# Shaping a nanobody against a DUF370 protein

The target is a DUF370 domain-containing protein from Acidaminococcaceae.

Target sequence: MYVHLGGGCLIRAAEIIGIFSVKDNKDFYKGLKNKDGKFYEAEDLSEGGVIDSIVLSQEKIYLSAVSASTLQKRINQKLIYHNGGNNG

Starting nanobody: QVQLQESGGGLVQPGGSLRLSCAASGFNLSDYAMYWVRQAPEKGLEWVSTILPGDGKTYYKESVKGRFTVSRDNAKNTLYLQMNSLKPEDAAQYYCATIGGKSLLPSRFYRGQGTQVTVSS

Backbone model:
Amino acid sequence: MYVHLGGGCLIRAAEIIGIFSVKDNKDFYKGLKNKDGKFYEAEDLSEGGVIDSIVLSQEKIYLSAVSASTLQKRINQKLIYHNGGNNG
Amino acid sequence: QVQLQESGGGLVQPGGSLRLSCAASGFNLSDYAMYWVRQAPEKGLEWVSTILPGDGKTYYKESVKGRFTVSRDNAKNTLYLQMNSLKPEDAAQYYCATIGGKSLLPSRFYRGQGTQVTVSS
């Protein structure tokens, strides 16, 4: 079960811990930058475009040009299709 | 051995206050960006607050600004979230976490088991 994050990146839906819209979480986004204004420990998938969402997984933080609502729809489609039931 | 343990949750009326604590062992909180995140049933994880290492600059989700205050006590190696003017939408399991941490931590996203905040009349 994979979700496309943009930038040629696929992630397993089960590894997604959280999806955060940048416009609704501007200070979270600002706090991810180090003192040099670069993102530490985050993978920028935007390819020079506008970052719309922050995707948190167990192993990485991803910065995506795909909107949080679009990513959430992709995940919801996987859940419906999977019909899989463990709350975690 | 690395641990984060949240406490201080409970049942409170709307408009009430709670102070959450997060005791850390195995690493120094002041060396890491620390986060409060929360999750309500059948909802996604929400970011609440950040406190940065060093000078301790703080950031807040817009809906909690002016009501919540994150702080840490370096001598006790403990992170706090003072929550005032609580609303029903604040009800959730609250976690303290590190995100993008260094080699001492078990994972890039590392959190405790959480503490439950319930807001009802």

The site has a helical side and a strand-and-loop side. On the first, binder Y35 and W47 rest against target F28, binder Y59 lies along target D27, K30 and G31, and binder K65 forms a salt bridge with target D27. On the second, the binder's CDR3 loop meets the target's hydrophobic strand residues I17, L56 and I61 and its polar loop residues E41, Q58 and E59.

Every structure here, and every verdict on binding, comes from computation rather than measurement. Each step modifies the current lead, the best design up to that point, and is compared with it.

## Step 1: Y59I, G100R, G101P

Binder Y59, in CDR2, spans the target helix. In CDR3, G100 grazes target Y40, E41 and I61, and the G101 backbone hydrogen-bonds to target E41. Replacing all three is computed to be unfavorable.

I59 reaches only target D27, R100 finds no steady partner, and binder R108 loses its salt bridge to target E41. The hydrogen bond at 101 also goes, plausibly because proline has no amide hydrogen.

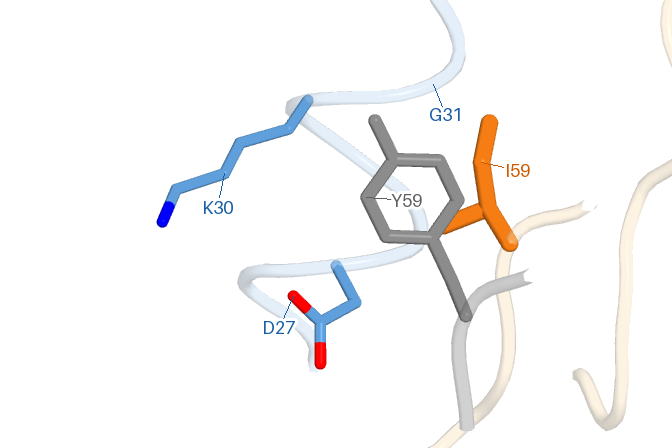
Y59I beside target D27, K30 and G31, with the old side chain gray, the new one orange and target residues blue. In every panel, a dashed line is a polar contact in that particular model; the discussion ignores those that don't recur across predictions.

## Step 2: K102D, S103K, S107E

In CDR3, K102 brushes target E41, S103 has no stable contact, and S107 hydrogen-bonds to target Q58. The variant is predicted to bind much more weakly.

No reliable pose emerges. The new carboxylates may be repelled by target E41 and E59.

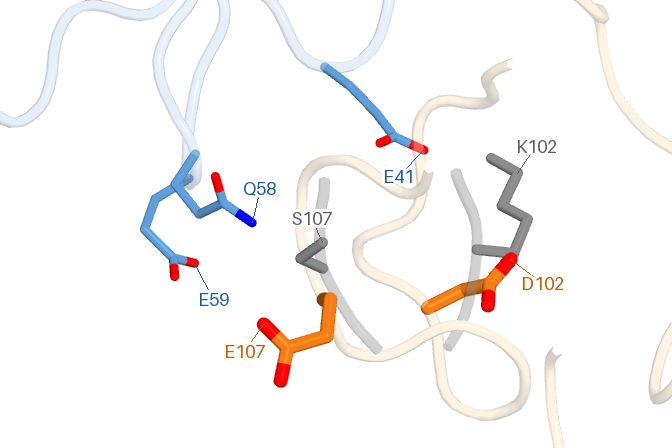
S107E and K102D, overlaid on the lead's pose, near target E41, Q58 and E59.

## Step 3: Y35N, L52F, G101T

Y35 in CDR1 leans on target F28, L52 in CDR2 just reaches target G31, and G101 bonds through its backbone to target E41. Together, the changes are computed to be strongly unfavorable.

The complex cannot be placed confidently. Losing an aromatic partner for target F28 is one possible cause.

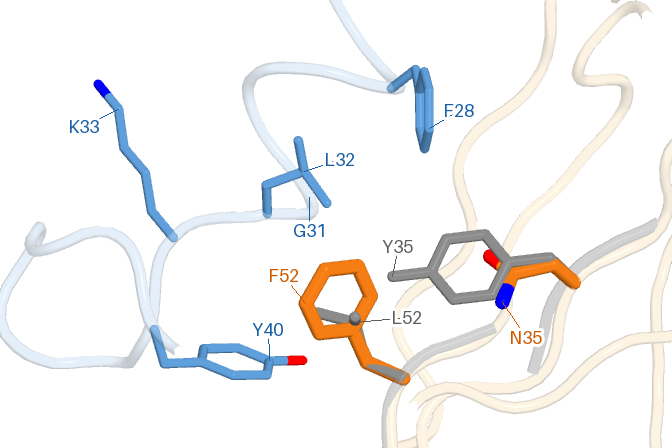
L52F and Y35N, overlaid on the lead's pose, near target F28, G31, L32 and Y40.

## Step 4: Y59N, G101N, F109L

Besides the helix contact at Y59 and the backbone bond at G101, this step alters F109 in CDR3, which covers target I17 and L56 and pairs backbones with target Q58. Much weaker binding is predicted.

The geometry is uncertain, but removing a ring from each side of the site probably sacrifices buried surface.

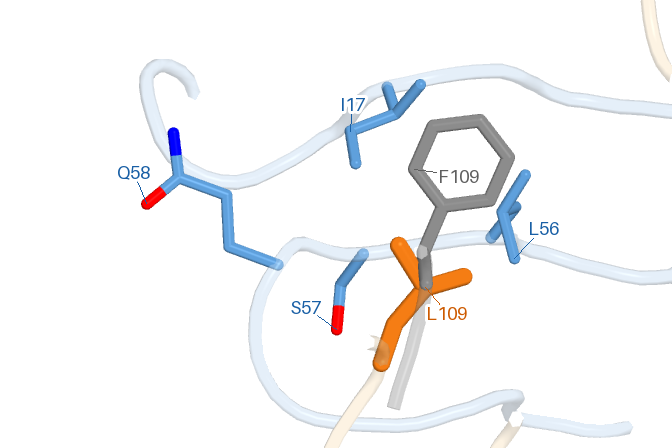
F109L beside target I17, L56, S57 and Q58.

## Step 5: Y35T, G100D, F109Y

Binder Y35 touches target F28, binder G100 skims target E41, and binder F109 sits on the hydrophobic strands. The combination is computed to be strongly unfavorable.

There is no dependable pose to inspect. An acid near target E41, a hydroxyl against nonpolar residues and a missing ring at 35 could each contribute.

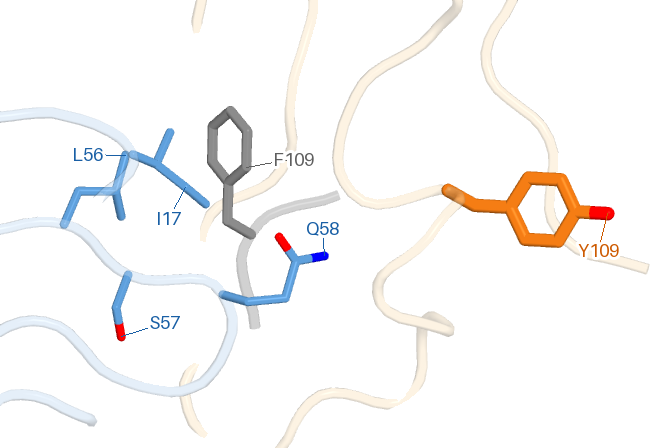
F109Y, overlaid on the lead's pose, near target I17, L56, S57 and Q58.

## Step 6: Y59R, S107Y

Y59 lies along the target helix, while S107 packs against and hydrogen-bonds to target Q58. With both replaced, the nanobody is predicted to bind far more weakly.

No convincing pose results. Arginine might suit target D27, but it would also approach target K30, and tyrosine may not reproduce serine's short-range bond.

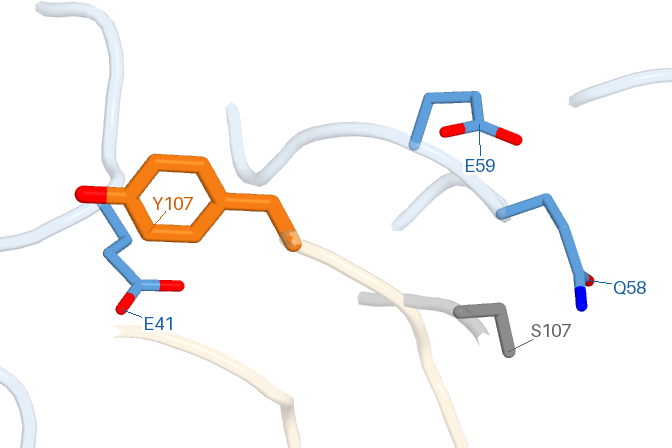
S107Y, overlaid on the lead's pose, near target E41, Q58 and E59.

## Step 7: I99M, G100H, F109S

In CDR3, I99 bridges target F28 and I61, G100 makes only glancing contacts, and F109 covers target I17 and L56. These changes are computed to be unfavorable.

The pose shifts. M99 meets target K60 and I61, neither H100 nor S109 holds a steady contact, and binder R108 lets go of target E41 and E59. Serine's inability to cover the hydrophobic patch may help explain the movement.

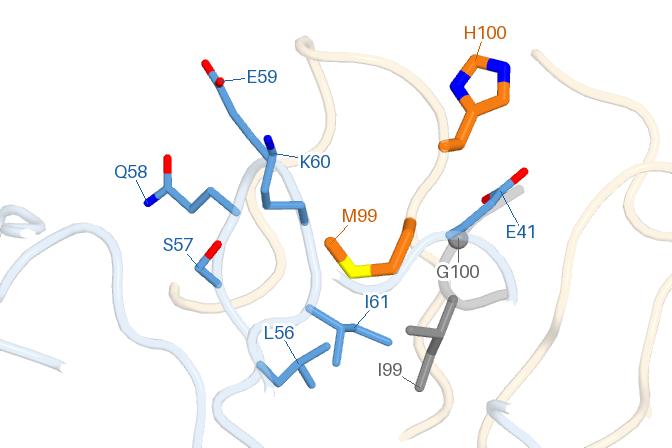
I99M and G100H near target E41 and the stretch from L56 to I61.

## Step 8: Y59V, G100D, G101I

Y59 again supplies the helix contact, and both glycines lie by target E41. The prediction is for much weaker binding, so the starting design remains the current lead.

The pose is unresolved. Valine is probably too short to stand in for tyrosine, while replacing both glycines may strain the loop and brings an acid toward target E41.

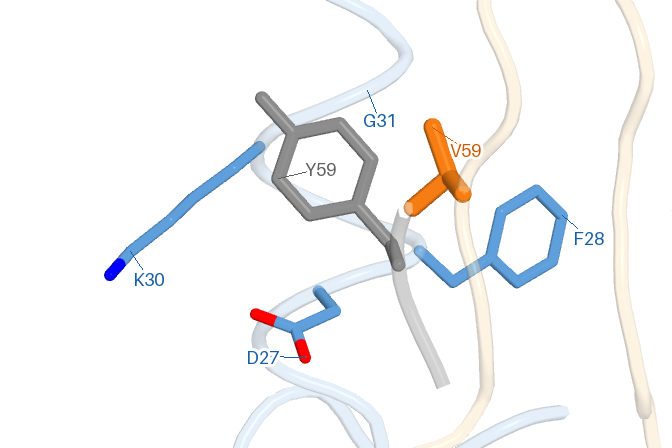
Y59V beside target D27, F28, K30 and G31.

## Step 9: L52N, F109A

L52 only grazes target G31, whereas F109 engages target I17, L56 and Q58. The variant is predicted to bind more tightly and becomes the current lead, carrying both changes.

N52 hydrogen-bonds to the backbone of target G31, and both it and binder P53 pack against target Y40. A109 keeps the backbone pairing with target Q58 but leaves the hydrophobic patch, and the salt bridge from binder R108 disappears. The CDR2 gains may outweigh these losses, although neither change is tested alone.

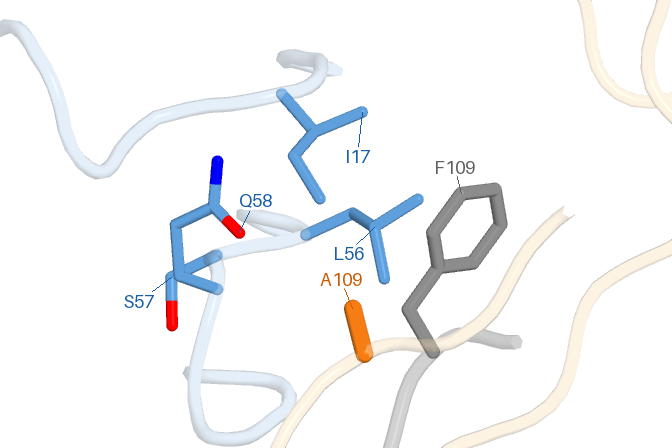
F109A beside target I17, L56, S57 and Q58.

## Step 10: G101R, S107P, A109F

In the current lead, G101 and S107 merely brush target E41 and E59, respectively, and A109 contacts target Q58. This set is computed to be favorable, and all three changes carry forward.

The restored F109 covers target I17 and L56 again, R101 lies against target E41, and P107 makes only light contact. Renewed hydrophobic burial and a positive charge beside an acid are both plausible contributors.

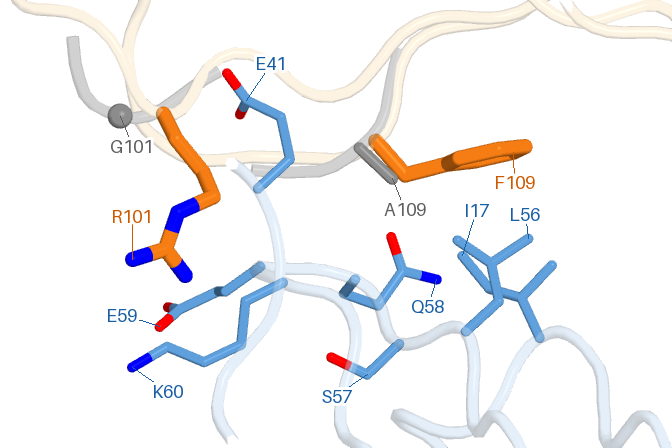
A109F and G101R near target I17, E41, L56 and Q58.

## Step 11: P107N, F109A

P107 skims target Q58 and E59, and F109 rests on target I17, L56 and Q58. Replacing the pair is computed to be strongly unfavorable.

N107 touches as lightly as proline did, while A109 retains only target Q58. The lost ring is the likelier cause, suggesting that step 9 advances despite its alanine, though losing proline's rigidity could matter too.

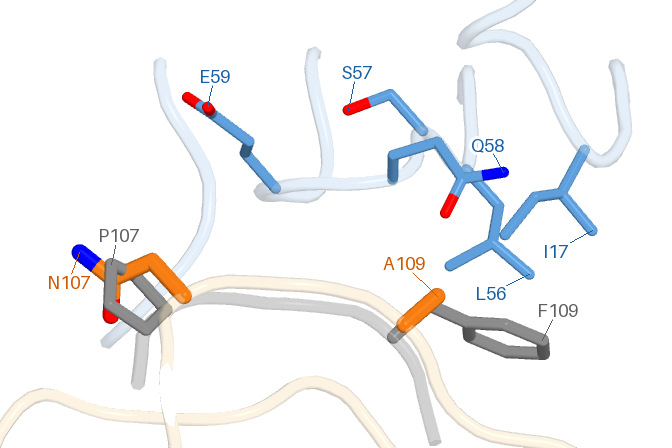
F109A and P107N near target I17, L56, Q58 and E59.

## Step 12: N52H, D55T, P107L

N52 bonds to the backbone of target G31, D55 in CDR2 has no steady partner, and P107 grazes target Q58 and E59. The variant is predicted to bind more weakly.

H52 preserves the hydrogen bond, T55 and L107 make little or no contact, and binder Y35 gains a hydrogen bond to target E41. The contacts do not explain the decline.

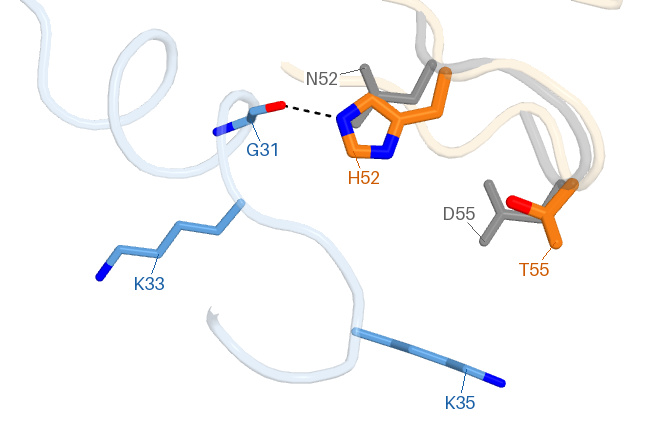
N52H and D55T near target G31, K33 and K35.

## Step 13: Y32F, A33N, P107R

Neither Y32 nor A33 in CDR1 consistently touches the target, and P107 does so only lightly. Tighter binding is predicted, and the variant becomes the current lead with all three changes.

F32 stays out of contact, but N33 hydrogen-bonds to the backbone of target G31 and packs against target Y40. R107 lies on target E59, albeit near the like charge of target K60. Binder Y35 now reaches target L32, and target E41 gains packing from binder I99 and a salt bridge from binder R101. The benefit probably reflects a closer fit across several loops.

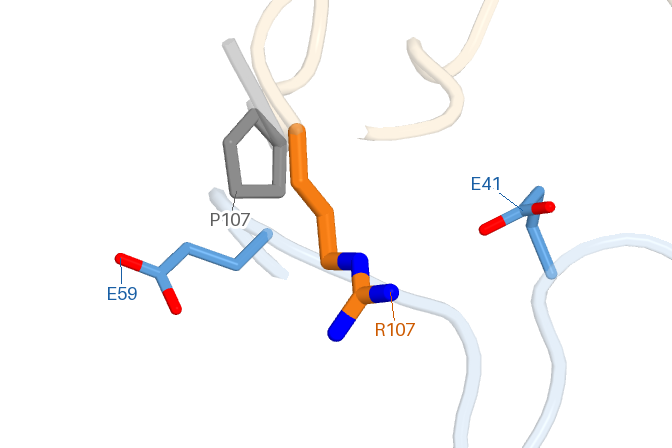
P107R near target E41 and E59.

## Step 14: Y59L, F109V

Y59 covers target D27, K30 and G31, and F109 covers target I17, L56 and Q58. Exchanging both rings for aliphatic side chains is computed to be strongly unfavorable.

L59 loses target K30, and binder R107 slips off target E59. V109 keeps the same partners as phenylalanine, but presumably buries less of their surface.

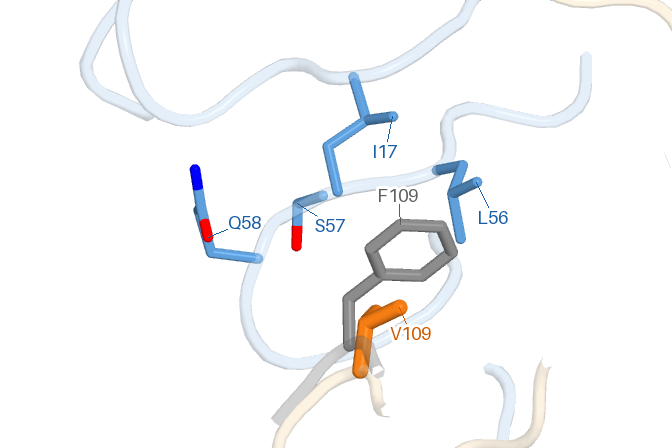
F109V beside target I17, L56, S57 and Q58.

## Step 15: P53G, I99T, F109L

P53 in CDR2 rests on target Y40, I99 sits among target E41, L56, K60 and I61, and F109 covers the strand patch. This design is predicted to bind more weakly.

G53 loses contact, T99 keeps target I61 and hydrogen-bonds to target E41, and L109 no longer reaches target I17. Binder N33 and N52 both lose their bonds to target G31. New hydrogen bonds from binder Y35 and R108 apparently fail to compensate.

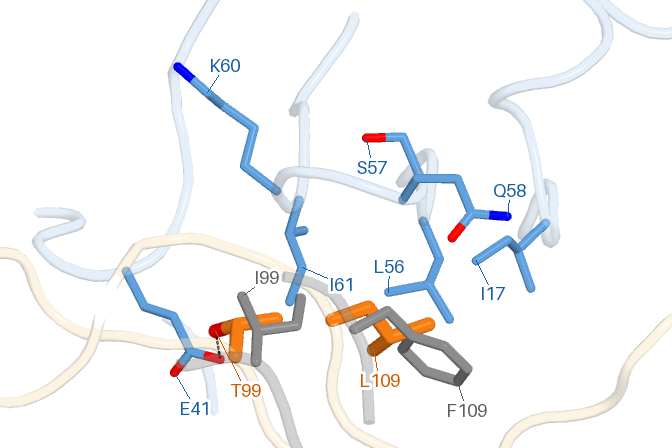
F109L and I99T near target I17, E41, L56, K60 and I61.

## Step 16: N33V, N52V, Y59D

Both asparagines bond to the backbone of target G31, with Y59 alongside on the helix. The changes are computed to be strongly unfavorable.

No trustworthy pose remains. Valine side chains cannot make those hydrogen bonds, and aspartate at 59 would probably be repelled by target D27.

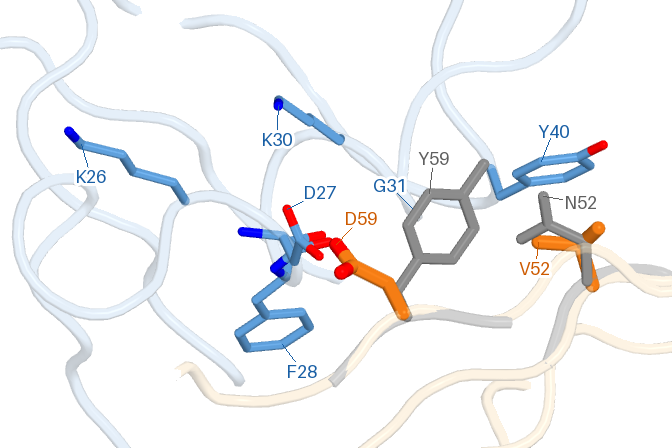
Y59D and N52V, overlaid on the lead's pose, near target D27, K30, G31 and Y40.

## The final design

The best design comes from step 13 and is predicted to bind much more tightly than the start, from which it differs by Y32F, A33N, L52N, G101R and S107R.

Final sequence: QVQLQESGGGLVQPGGSLRLSCAASGFNLSDFNMYWVRQAPEKGLEWVSTINPGDGKTYYKESVKGRFTVSRDNAKNTLYLQMNSLKPEDAAQYYCATIGRKSLLPRRFYRGQGTQVTVSS

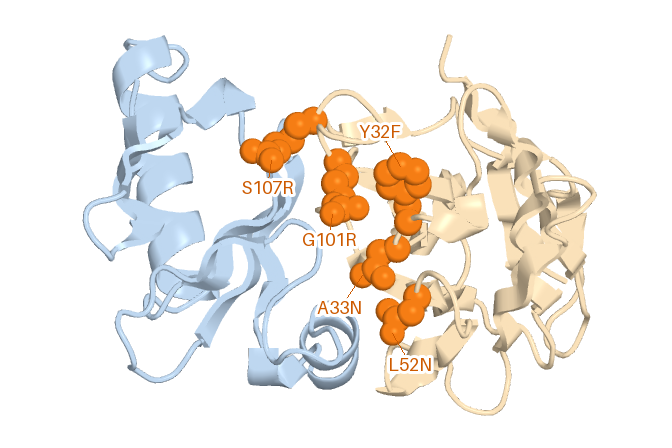
The final complex, with the target pale blue, the binder pale orange and side chains that differ from the start as orange spheres.

## What this target wants

Because the changes come in groups, individual preferences are inferences. On the target helix, the predictions favor aromatic binder residues Y35, W47 and Y59, with binder K65 pairing with target D27. Every variant replacing Y35 or Y59 falls behind. They also favor asparagines at binder positions 33 and 52 to hydrogen-bond to the backbone of target G31, and binder P53 against target Y40.

In CDR3, they favor hydrophobic I99 and F109 over the target strands, the backbone of 109 paired with target Q58, glycine retained at 100, and arginines at 101 and 107 facing target E41 and E59. They argue against shrinking the aromatic contacts, removing the hydrogen-bond donors at 33 and 52, or placing acids at binder positions 59, 100, 102 or 107, close to the target's own carboxylates.